# Fitting a nanobody to a lipoyl-binding domain

A proline on the target lay under the nanobody's long CDR3 loop, with a tyrosine and an isoleucine from the binder resting against its ring. The target was a lipoyl-binding domain-containing protein from Burkholderiales, possibly just one domain of it. Nothing here was measured: every structure and every effect on binding was predicted by computation.

Target sequence: MSQEIEIRTDTAGTLLKIVAAPDALMSAGDDIAIMESMKMEIPLQAPAAGFIAEFFFEEGALLEEDAVLARFVLS

Starting nanobody sequence: QVQLVESGGGLVQAGGSLRLSCAVSGRTLSDRQMGWFRQAPGKEREFVATISRRGTRTLYADSVKGRFTISRDTAKNMVFLQMNSLKIEDTALYYCAVNEYYGFYDGEYDQIYNYWGQGTQVTVSS

Predicted starting complex, target first:
Amino acid sequence: MSQEIEIRTDTAGTLLKIVAAPDALMSAGDDIAIMESMKMEIPLQAPAAGFIAEFFFEEGALLEEDAVLARFVLS
Amino acid sequence: QVQLVESGGGLVQAGGSLRLSCAVSGRTLSDRQMGWFRQAPGKEREFVATISRRGTRTLYADSVKGRFTISRDTAKNMVFLQMNSLKIEDTALYYCAVNEYYGFYDGEYDQIYNYWGQGTQVTVSS
């Protein structure tokens, strides 16, 4: 069975940009999305090789701390 | 360039407590997810706990929930594991680990951590 993880926010903020395409293979460190929190742009990056299976929010969404942004499948 | 050095291990009686420390040098890691893993002889390394970049979110293995607490001191570039109510099955080599990328992940899987310490031994006796 494939190993799946949740990509979560660690602070409240705005989802400025979704960078990763669903199902596209990624390398560790590739940008998944860009958040804005406290006037800073903060990337959310792939932790390892894998891909995004699903995003749960759209660009412009206001996300609370600990929101599940995406489901990521480890390769 | 990045080094993690665990300390605080030792011999302790069942029911006792220990506090592990992980000192981090090299690039700043105060803004990265960090975790603790452990490995008993003849067993696979297993997840213990993880803490978010800013210390606001933690996750624990079911076997340690309510007994272990992960924390961090960003000013000192340190992460800690407070282990209470220790059991014989907690005996293991305990590793500190860090993910160098931005985000918060489940933390259960070894492959999301890029740098590892050499471990500190915890031995729980009856």
């Amino acid at each position: 069975m494939s190993q799946e993880i949740e990509i979560r926010t660690d602070t409240a903020g705005t989802l400025l940009k979704i960078v990763a395409a669903p199902d596209a293979l990624m390398s560790a460190g590739d940008d998944i999305a860009i958040m804005e929190s406290m006037k800073m742009e903060i990337p959310l990056q792939a932790p390892a090789a894998g891909f995004i299976a699903e995003f749960f929010f759209e660009e412009g969404a206001l996300l609370e701390e600990d929101a599940v942004l995406a489901r990521f499948v480890l390769s | 360039q990045v080094q993690l050095v665990e300390s605080g291990g030792g011999l302790v009686q069942a029911g006792g407590s220990l506090r592990l420390s992980c000192a981090v040098s090299g690039r700043t890691l105060s803004d990265r997810q960090m975790g603790w893993f452990r490995q008993a002889p003849g067993k696979e390394r297993e997840f213990v706990a993880t803490i978010s970049r800013r210390g606001t979110r933690t996750l624990y293995a079911d076997s340690v929930k309510g007994r272990f607490t992960i924390s961090r001191d960003t000013a000192k570039n340190m992460v800690f594991l407070q282990m209470n109510s220790l059991k014989i099955e907690d005996t293991a080599l305990y590793y500190c680990a860090v993910n160098e990328y931005y985000g918060f992940y489940d933390g259960e899987y070894d492959q999301i951590y890029n740098y590892w310490g050499q471990g500190t031994q915890v031995t729980v006796s009856s």

Numbering runs sequentially along each chain, without an antibody scheme. In the starting model, CDR3 covered that proline, Pro47, and target strands carrying Ile5, Ile7, Arg8, Gln45 and Leu74. CDR2 faced acidic target loops bearing Asp10, Glu65 and Asp66. Each candidate was a mutation of the best binder so far, which I call the parent sequence.

## Asp106 to Ser

The binder's Asp106, in CDR3, packed against target Ile5 and sat close to the like charge of Glu6. With Asp106 changed to Ser, predicted binding held steady, and the parent sequence was retained.

Ser106 hydrogen-bonded to the backbone of target Glu6, partly through its own main chain, and binder Arg54 gained a bond to the backbone of target Asp10. Removing a repulsion looked sensible chemically, but these contacts brought no clear advantage here.

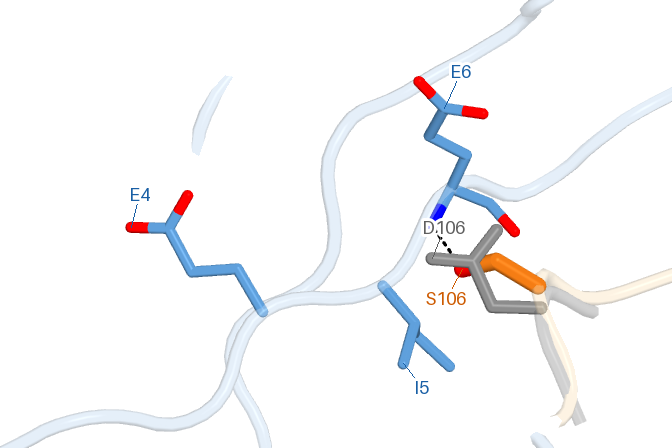
Asp106 to Ser, with the old side chain in gray, the new one in orange, and target Glu4, Ile5 and Glu6 in blue. In every panel, a dashed line is a polar contact in that particular model; some don't hold up in repeat predictions, and the text doesn't count them.

## Tyr101 to Lys

Tyr101, in CDR3, lay against target Ala28, Gly29 and Gln45. My reading of the prediction was that Tyr101 to Lys weakened binding severely, so the tyrosine stayed.

This candidate could not be placed reliably on the target, leaving no contacts to interpret. Alanine and glycine offer a shallow surface that can suit a flat ring, and a flexible, charged lysine was probably a poor substitute.

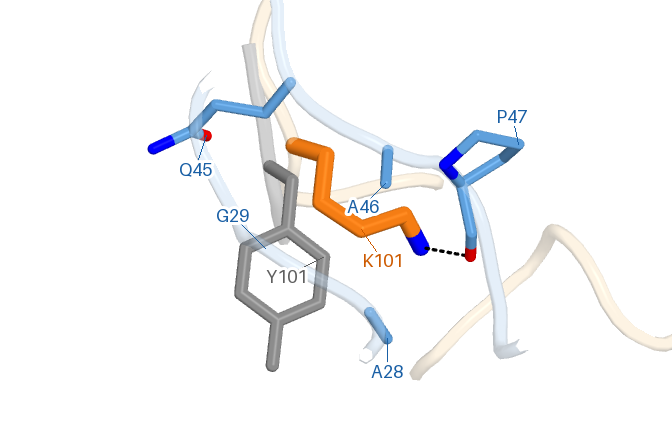
Tyr101 to Lys beside target Ala28, Gly29 and Gln45.

## Ile112 to Arg

Ile112, late in CDR3, rested on target Pro47. If it became Arg, the binder was expected to bind far worse than the parent sequence, and the mutation was dropped.

No dependable binding geometry emerged. I suspect that a long, charged side chain was hard to accommodate against the proline and its nonpolar neighbours, where it would shed water with little compensation.

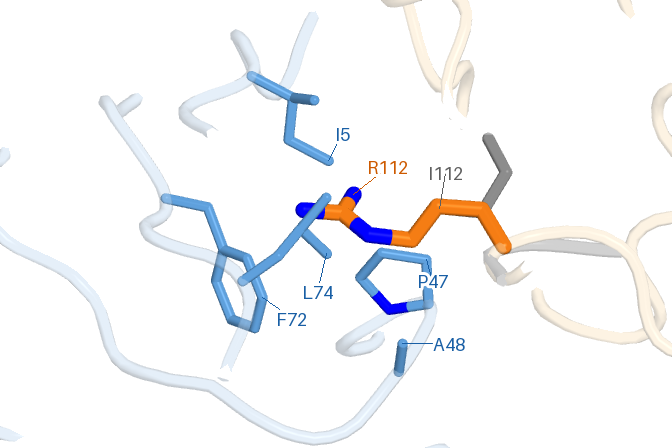
Ile112 to Arg, overlaid on the parent's pose, near target Ile5, Pro47 and Leu74.

## Tyr101 to Leu

The next candidate put Leu in place of Tyr101, the ring covering target Ala28, Gly29 and Gln45. It was predicted to bind much more weakly than the parent sequence and was discarded.

The modelled complex was again too uncertain to read. Since leucine fared as badly as lysine, charge alone could not account for both losses. The breadth and flatness of tyrosine seemed more relevant than simple hydrophobicity.

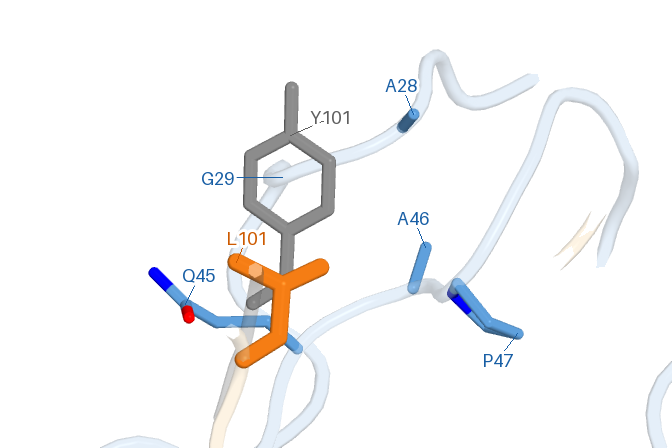
Tyr101 to Leu with target Ala28, Gly29 and Gln45.

## Phe104 to Trp

Phe104, in CDR3, leaned on target Arg8 and shared a main-chain hydrogen bond with it. With Phe104 changed to Trp, computed binding improved, and this candidate became the parent sequence.

Trp104 preserved those interactions, extended its packing to target Thr9 and Asp10, and hydrogen-bonded to Asp66. An indole offers more surface than a phenyl ring, plus an NH donor, and either could have helped at the edge of an acidic patch.

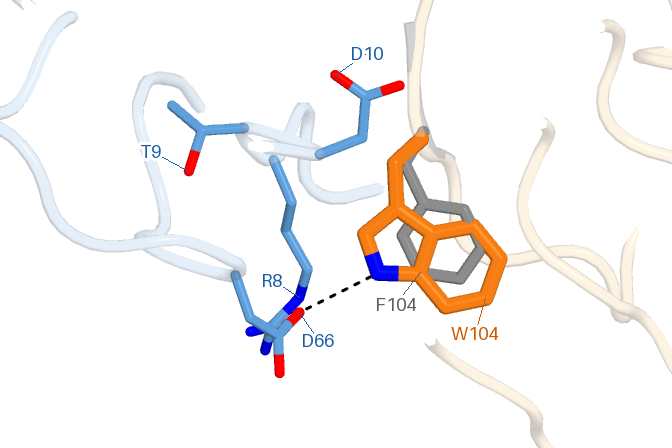
Phe104 to Trp among target Arg8, Thr9, Asp10 and Asp66.

## Tyr105 to Met

Tyr105, in CDR3, sat on target Ile5, Ile7 and Pro47 and hydrogen-bonded to the backbone of Gln45. Judging from the model, Tyr105 to Met weakened binding greatly, and it was not carried forward.

Methionine reached the same nonpolar residues but lacked the hydrogen bond, and binder Tyr102 lost its packing against target Gln45. A rigid ring with a polar tip may have held this part of the loop in a way that a flexible chain could not.

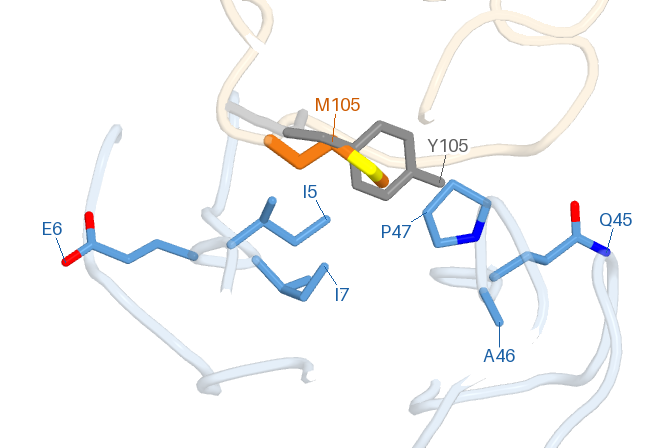
Tyr105 to Met against target Ile5, Ile7, Gln45 and Pro47.

## Ile112 to Leu

Ile112 made its contact with target Pro47. If it became Leu, the binder was predicted to bind about equally well, so the parent sequence stood.

Leu112 touched target Ile5 and Leu74 as well as Pro47, while binder Asp106 lost a hydrogen bond to the backbone of target Glu6. Set beside the arginine result, this suggested a preference for a medium-sized nonpolar residue, with some freedom in its branching.

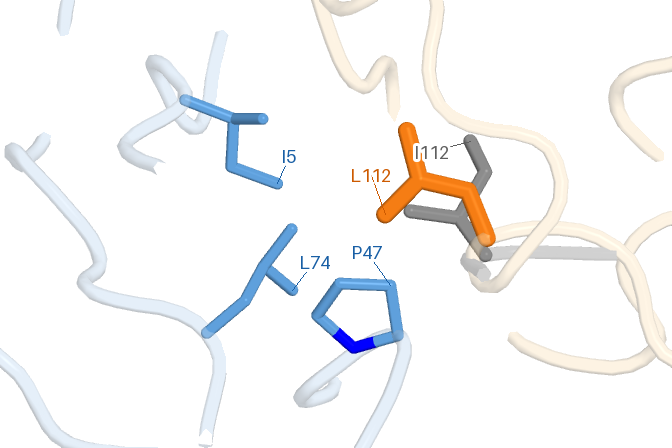
Ile112 to Leu beside target Ile5, Pro47 and Leu74.

## Tyr102 to Asp

This candidate substituted Asp for Tyr102, a CDR3 residue that packed against target Pro43 and Gln45 and used its backbone to hydrogen-bond with Gln45. It was computed to bind more weakly than the parent sequence and was set aside.

The contacts did not explain the loss. Asp102 kept them all, binder Arg54 gained a salt bridge to target Asp10, and binder Tyr101 reached target Pro47. Partly burying a carboxylate where a ring had been may have been costly.

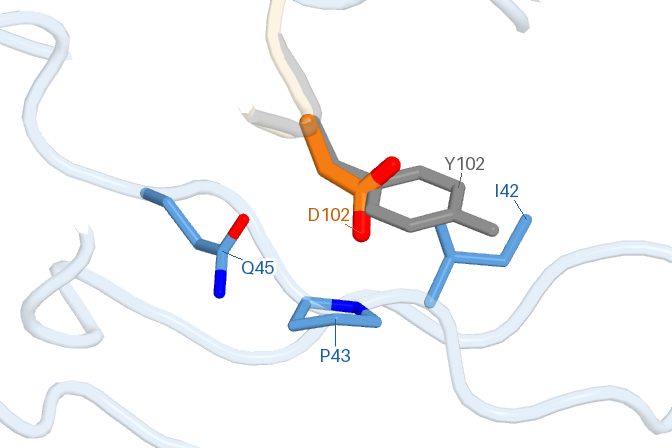
Tyr102 to Asp near target Ile42, Pro43 and Gln45.

## Arg54 to Glu

Over in CDR2, Arg54 donated a hydrogen bond to the backbone of target Asp10. With Arg54 changed to Glu, predicted binding deteriorated relative to the parent sequence, which kept its arginine.

The hydrogen bond disappeared, and Glu54 brought a negative charge close to that of Asp10. Repulsion from the target's acidic loops, together with the lost bond, was the likely cause.

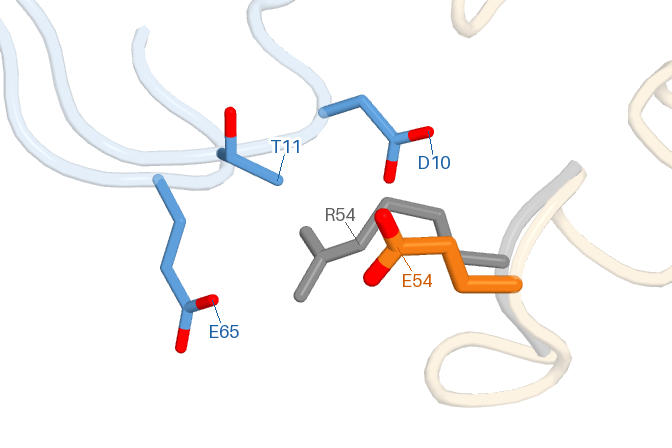
Arg54 to Glu facing target Asp10, Thr11 and Glu65.

## Ser52 to Asn

Ser52, also in CDR2, had no persistent contact with the target. As I read the prediction, Ser52 to Asn strengthened binding, and it joined Trp104 in the parent sequence.

Asn52 hydrogen-bonded to target Asp10, and binder Arg54 gained a salt bridge to target Glu65. The longer amide probably spanned a gap that serine could not, and may also have helped orient the nearby arginine.

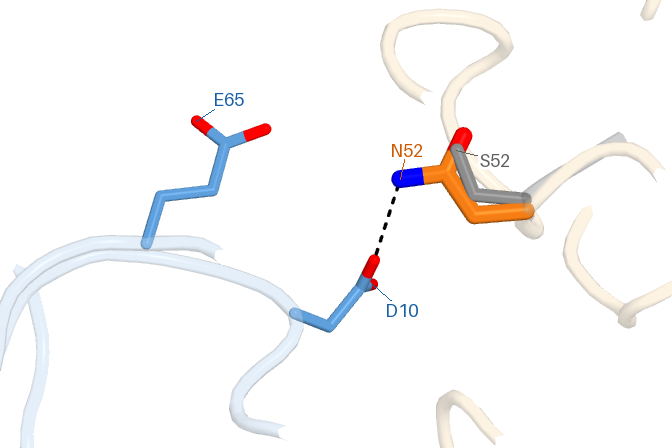
Ser52 to Asn with target Asp10 and Glu65.

## Thr56 to Tyr

Thr56, in CDR2, hydrogen-bonded to target Glu65. If it became Tyr, the binder was expected to bind worse than the parent sequence, so threonine remained.

Tyr56 still bonded to Glu65, packed against it too, and added a hydrogen bond to the backbone of target Asp10. Nothing in those contacts accounted for the decline, although fitting a bulky ring among charged groups might have carried a cost in strain or desolvation.

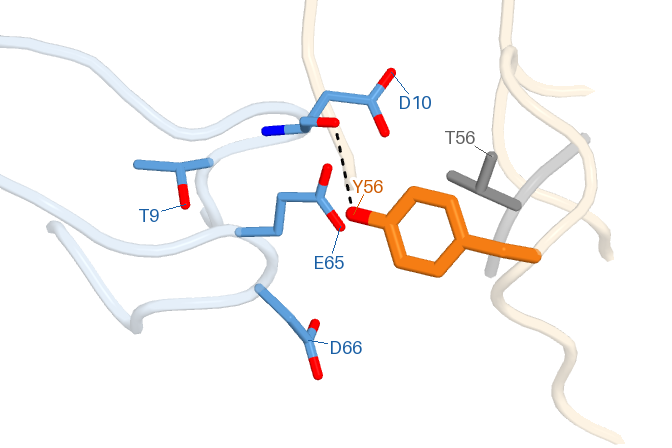
Thr56 to Tyr near target Asp10, Glu65 and Asp66.

## Asp106 to Ser, alongside Asn52 and Trp104

Asp106 now packed against target Ile5 and shared a main-chain hydrogen bond with Glu6, and Ser was evaluated in this setting. The candidate was predicted to bind more strongly and became the parent sequence.

Ser106 kept the main-chain bond, added another to the Glu6 backbone, and packed against Glu6 instead of Ile5. Binder Ile112 also gained contact with target Leu74. The same mutation had been neutral earlier, so its value apparently depended on context. Perhaps the intervening mutations had seated the loop where a small, uncharged residue could pay off.

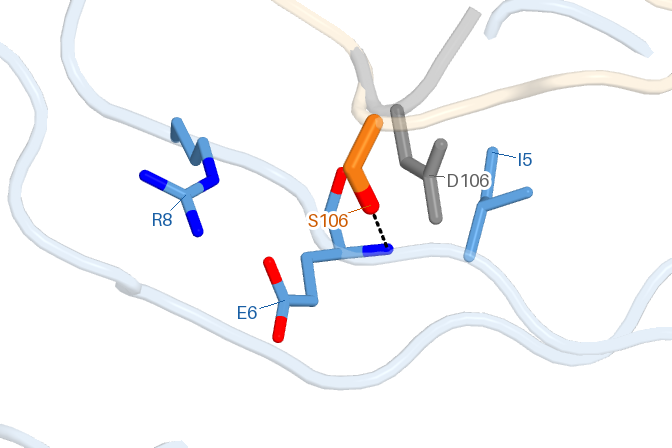
Asp106 to Ser beside target Ile5, Glu6 and Arg8.

## Gln111 to Glu

Gln111, in CDR3, hydrogen-bonded to target Gln3 and lay against Leu74. With Gln111 changed to Glu, modelled binding stayed about level, and the parent sequence was unchanged.

Glu111 only grazed target Gln3 and Ala48. Since the glutamine's interactions could be given up with no clear penalty, I inferred that they contributed little.

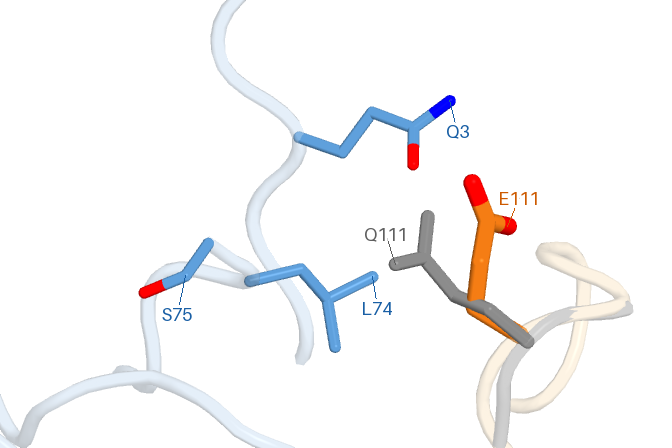
Gln111 to Glu near target Gln3, Leu74 and Ser75.

## Tyr102 to Phe

Tyr102 still covered target Pro43 and Gln45, with its backbone bonded to Gln45. My expectation from the model was that Tyr102 to Phe left binding essentially unchanged, and it was not adopted.

Phe102 reproduced the tyrosine's contacts, although binder Ser106 stopped packing against target Glu6. The hydroxyl therefore looked dispensable, while the earlier loss with aspartate pointed to the value of an uncharged ring.

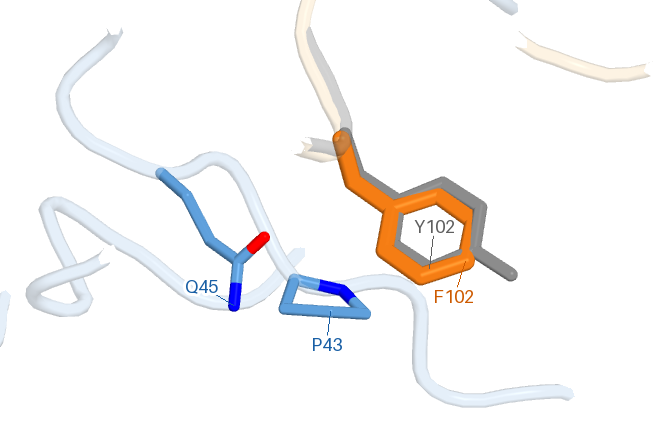
Tyr102 to Phe against target Pro43 and Gln45.

## Tyr105 to Leu

Tyr105 linked the target's Ile5, Ile7 and Pro47 surface to a hydrogen bond with the Gln45 backbone. If it became Leu, the binder was predicted to bind worse, so the parent sequence kept tyrosine.

Like methionine, leucine retained the nonpolar contacts and lost the hydrogen bond. Binder Tyr102, Ser106 and Ile112 also lost packing against target Gln45, Glu6 and Leu74, respectively. Tyr105 probably organised its neighbours, though neither replacement separated the ring's contribution from the hydroxyl's.

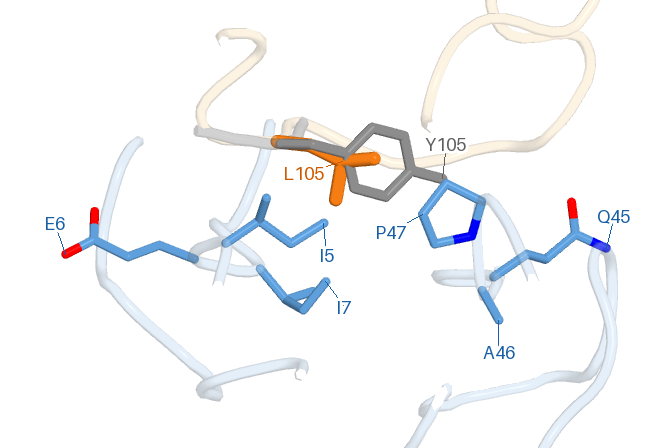
Tyr105 to Leu among target Ile5, Ile7, Gln45 and Pro47.

## Tyr109 to Phe

Another candidate placed Phe at Tyr109, where CDR3 lay across target Gln3, Ile5 and Leu74. It was computed to bind about as strongly as the parent sequence, which was retained.

Phe109 met the same target residues. The ring seemed to supply the useful packing, with little help from the hydroxyl.

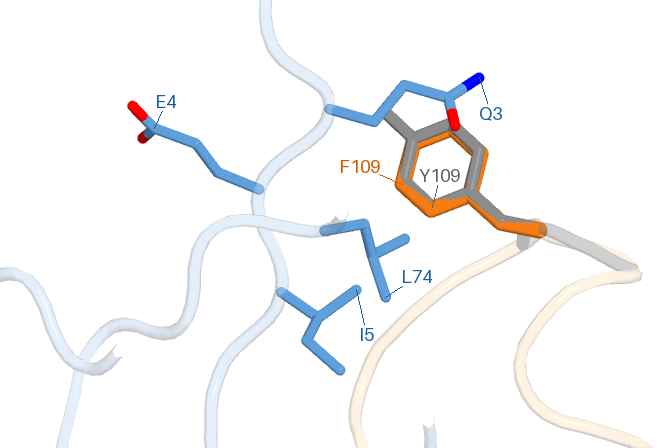
Tyr109 to Phe beside target Gln3, Ile5 and Leu74.

## Tyr101 to Arg

Tyr101 remained on target Ala28, Gly29 and Gln45. With Tyr101 changed to Arg, predicted binding fell below that of the parent sequence, and the mutation was rejected.

Arg101 packed against the same residues, while binder Ile112 lost contact with target Leu74. A planar guanidinium may have partly imitated the ring, which would fit a milder loss than with lysine or leucine, though those came from a different parent.

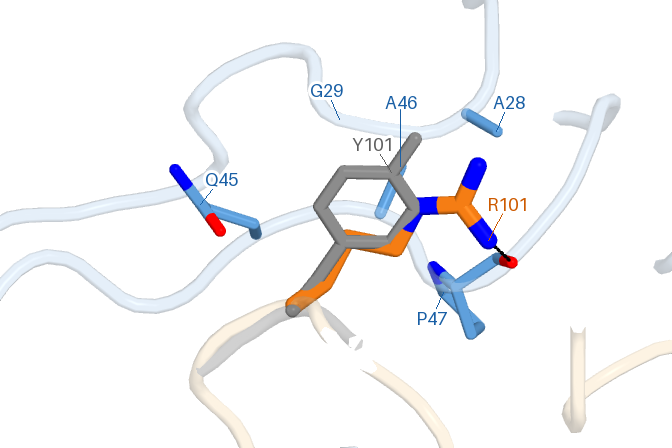
Tyr101 to Arg with target Ala28, Gly29 and Gln45.

## The resulting design and the target's preferences

The best design carried Ser52 to Asn, Phe104 to Trp and Asp106 to Ser. It was predicted to bind far better than the starting nanobody, with a confidently modelled interface.

Final sequence: QVQLVESGGGLVQAGGSLRLSCAVSGRTLSDRQMGWFRQAPGKEREFVATINRRGTRTLYADSVKGRFTISRDTAKNMVFLQMNSLKIEDTALYYCAVNEYYGWYSGEYDQIYNYWGQGTQVTVSS

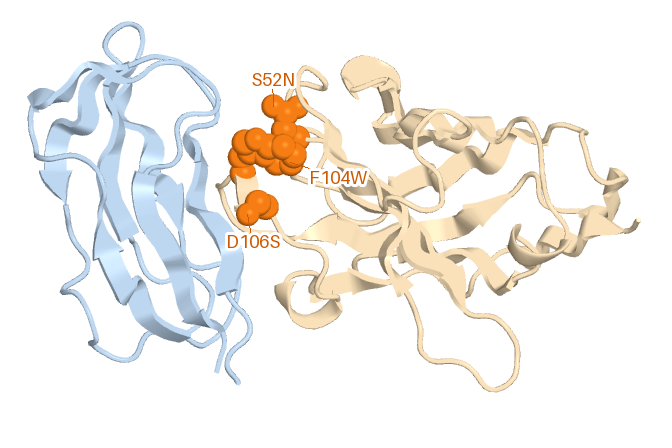
The whole final complex, with the target in pale blue, the binder in pale orange, and the Asn52, Trp104 and Ser106 side chains as orange spheres.

In CDR3, the predictions favored tyrosine at binder position 101, over target Ala28 and Gly29, and at 105, where it combined nonpolar packing with a bond to the target's Gln45 backbone. Binder positions 102 and 109 accepted Tyr or Phe, 112 accepted Ile or Leu against target Pro47, and 111 tolerated Glu. Main-chain bonds tied the loop to target Glu6, Arg8 and Gln45. Along that stretch, Trp was preferred at binder position 104, as was Ser at 106 once Asn52 and Trp104 were present.

Opposite target Asp10, Glu65 and Asp66, the models favored hydrogen-bond donors and positive charge, supplied by binder Asn52, Arg54 and the compact Thr56. Binder Arg53 and Arg57 added salt bridges but were never varied. The changes to avoid, by these predictions, were an acid at binder position 54 or 102, arginine at 112, a bulky ring at 56 and, above all, loss of the tyrosine at 101 or 105.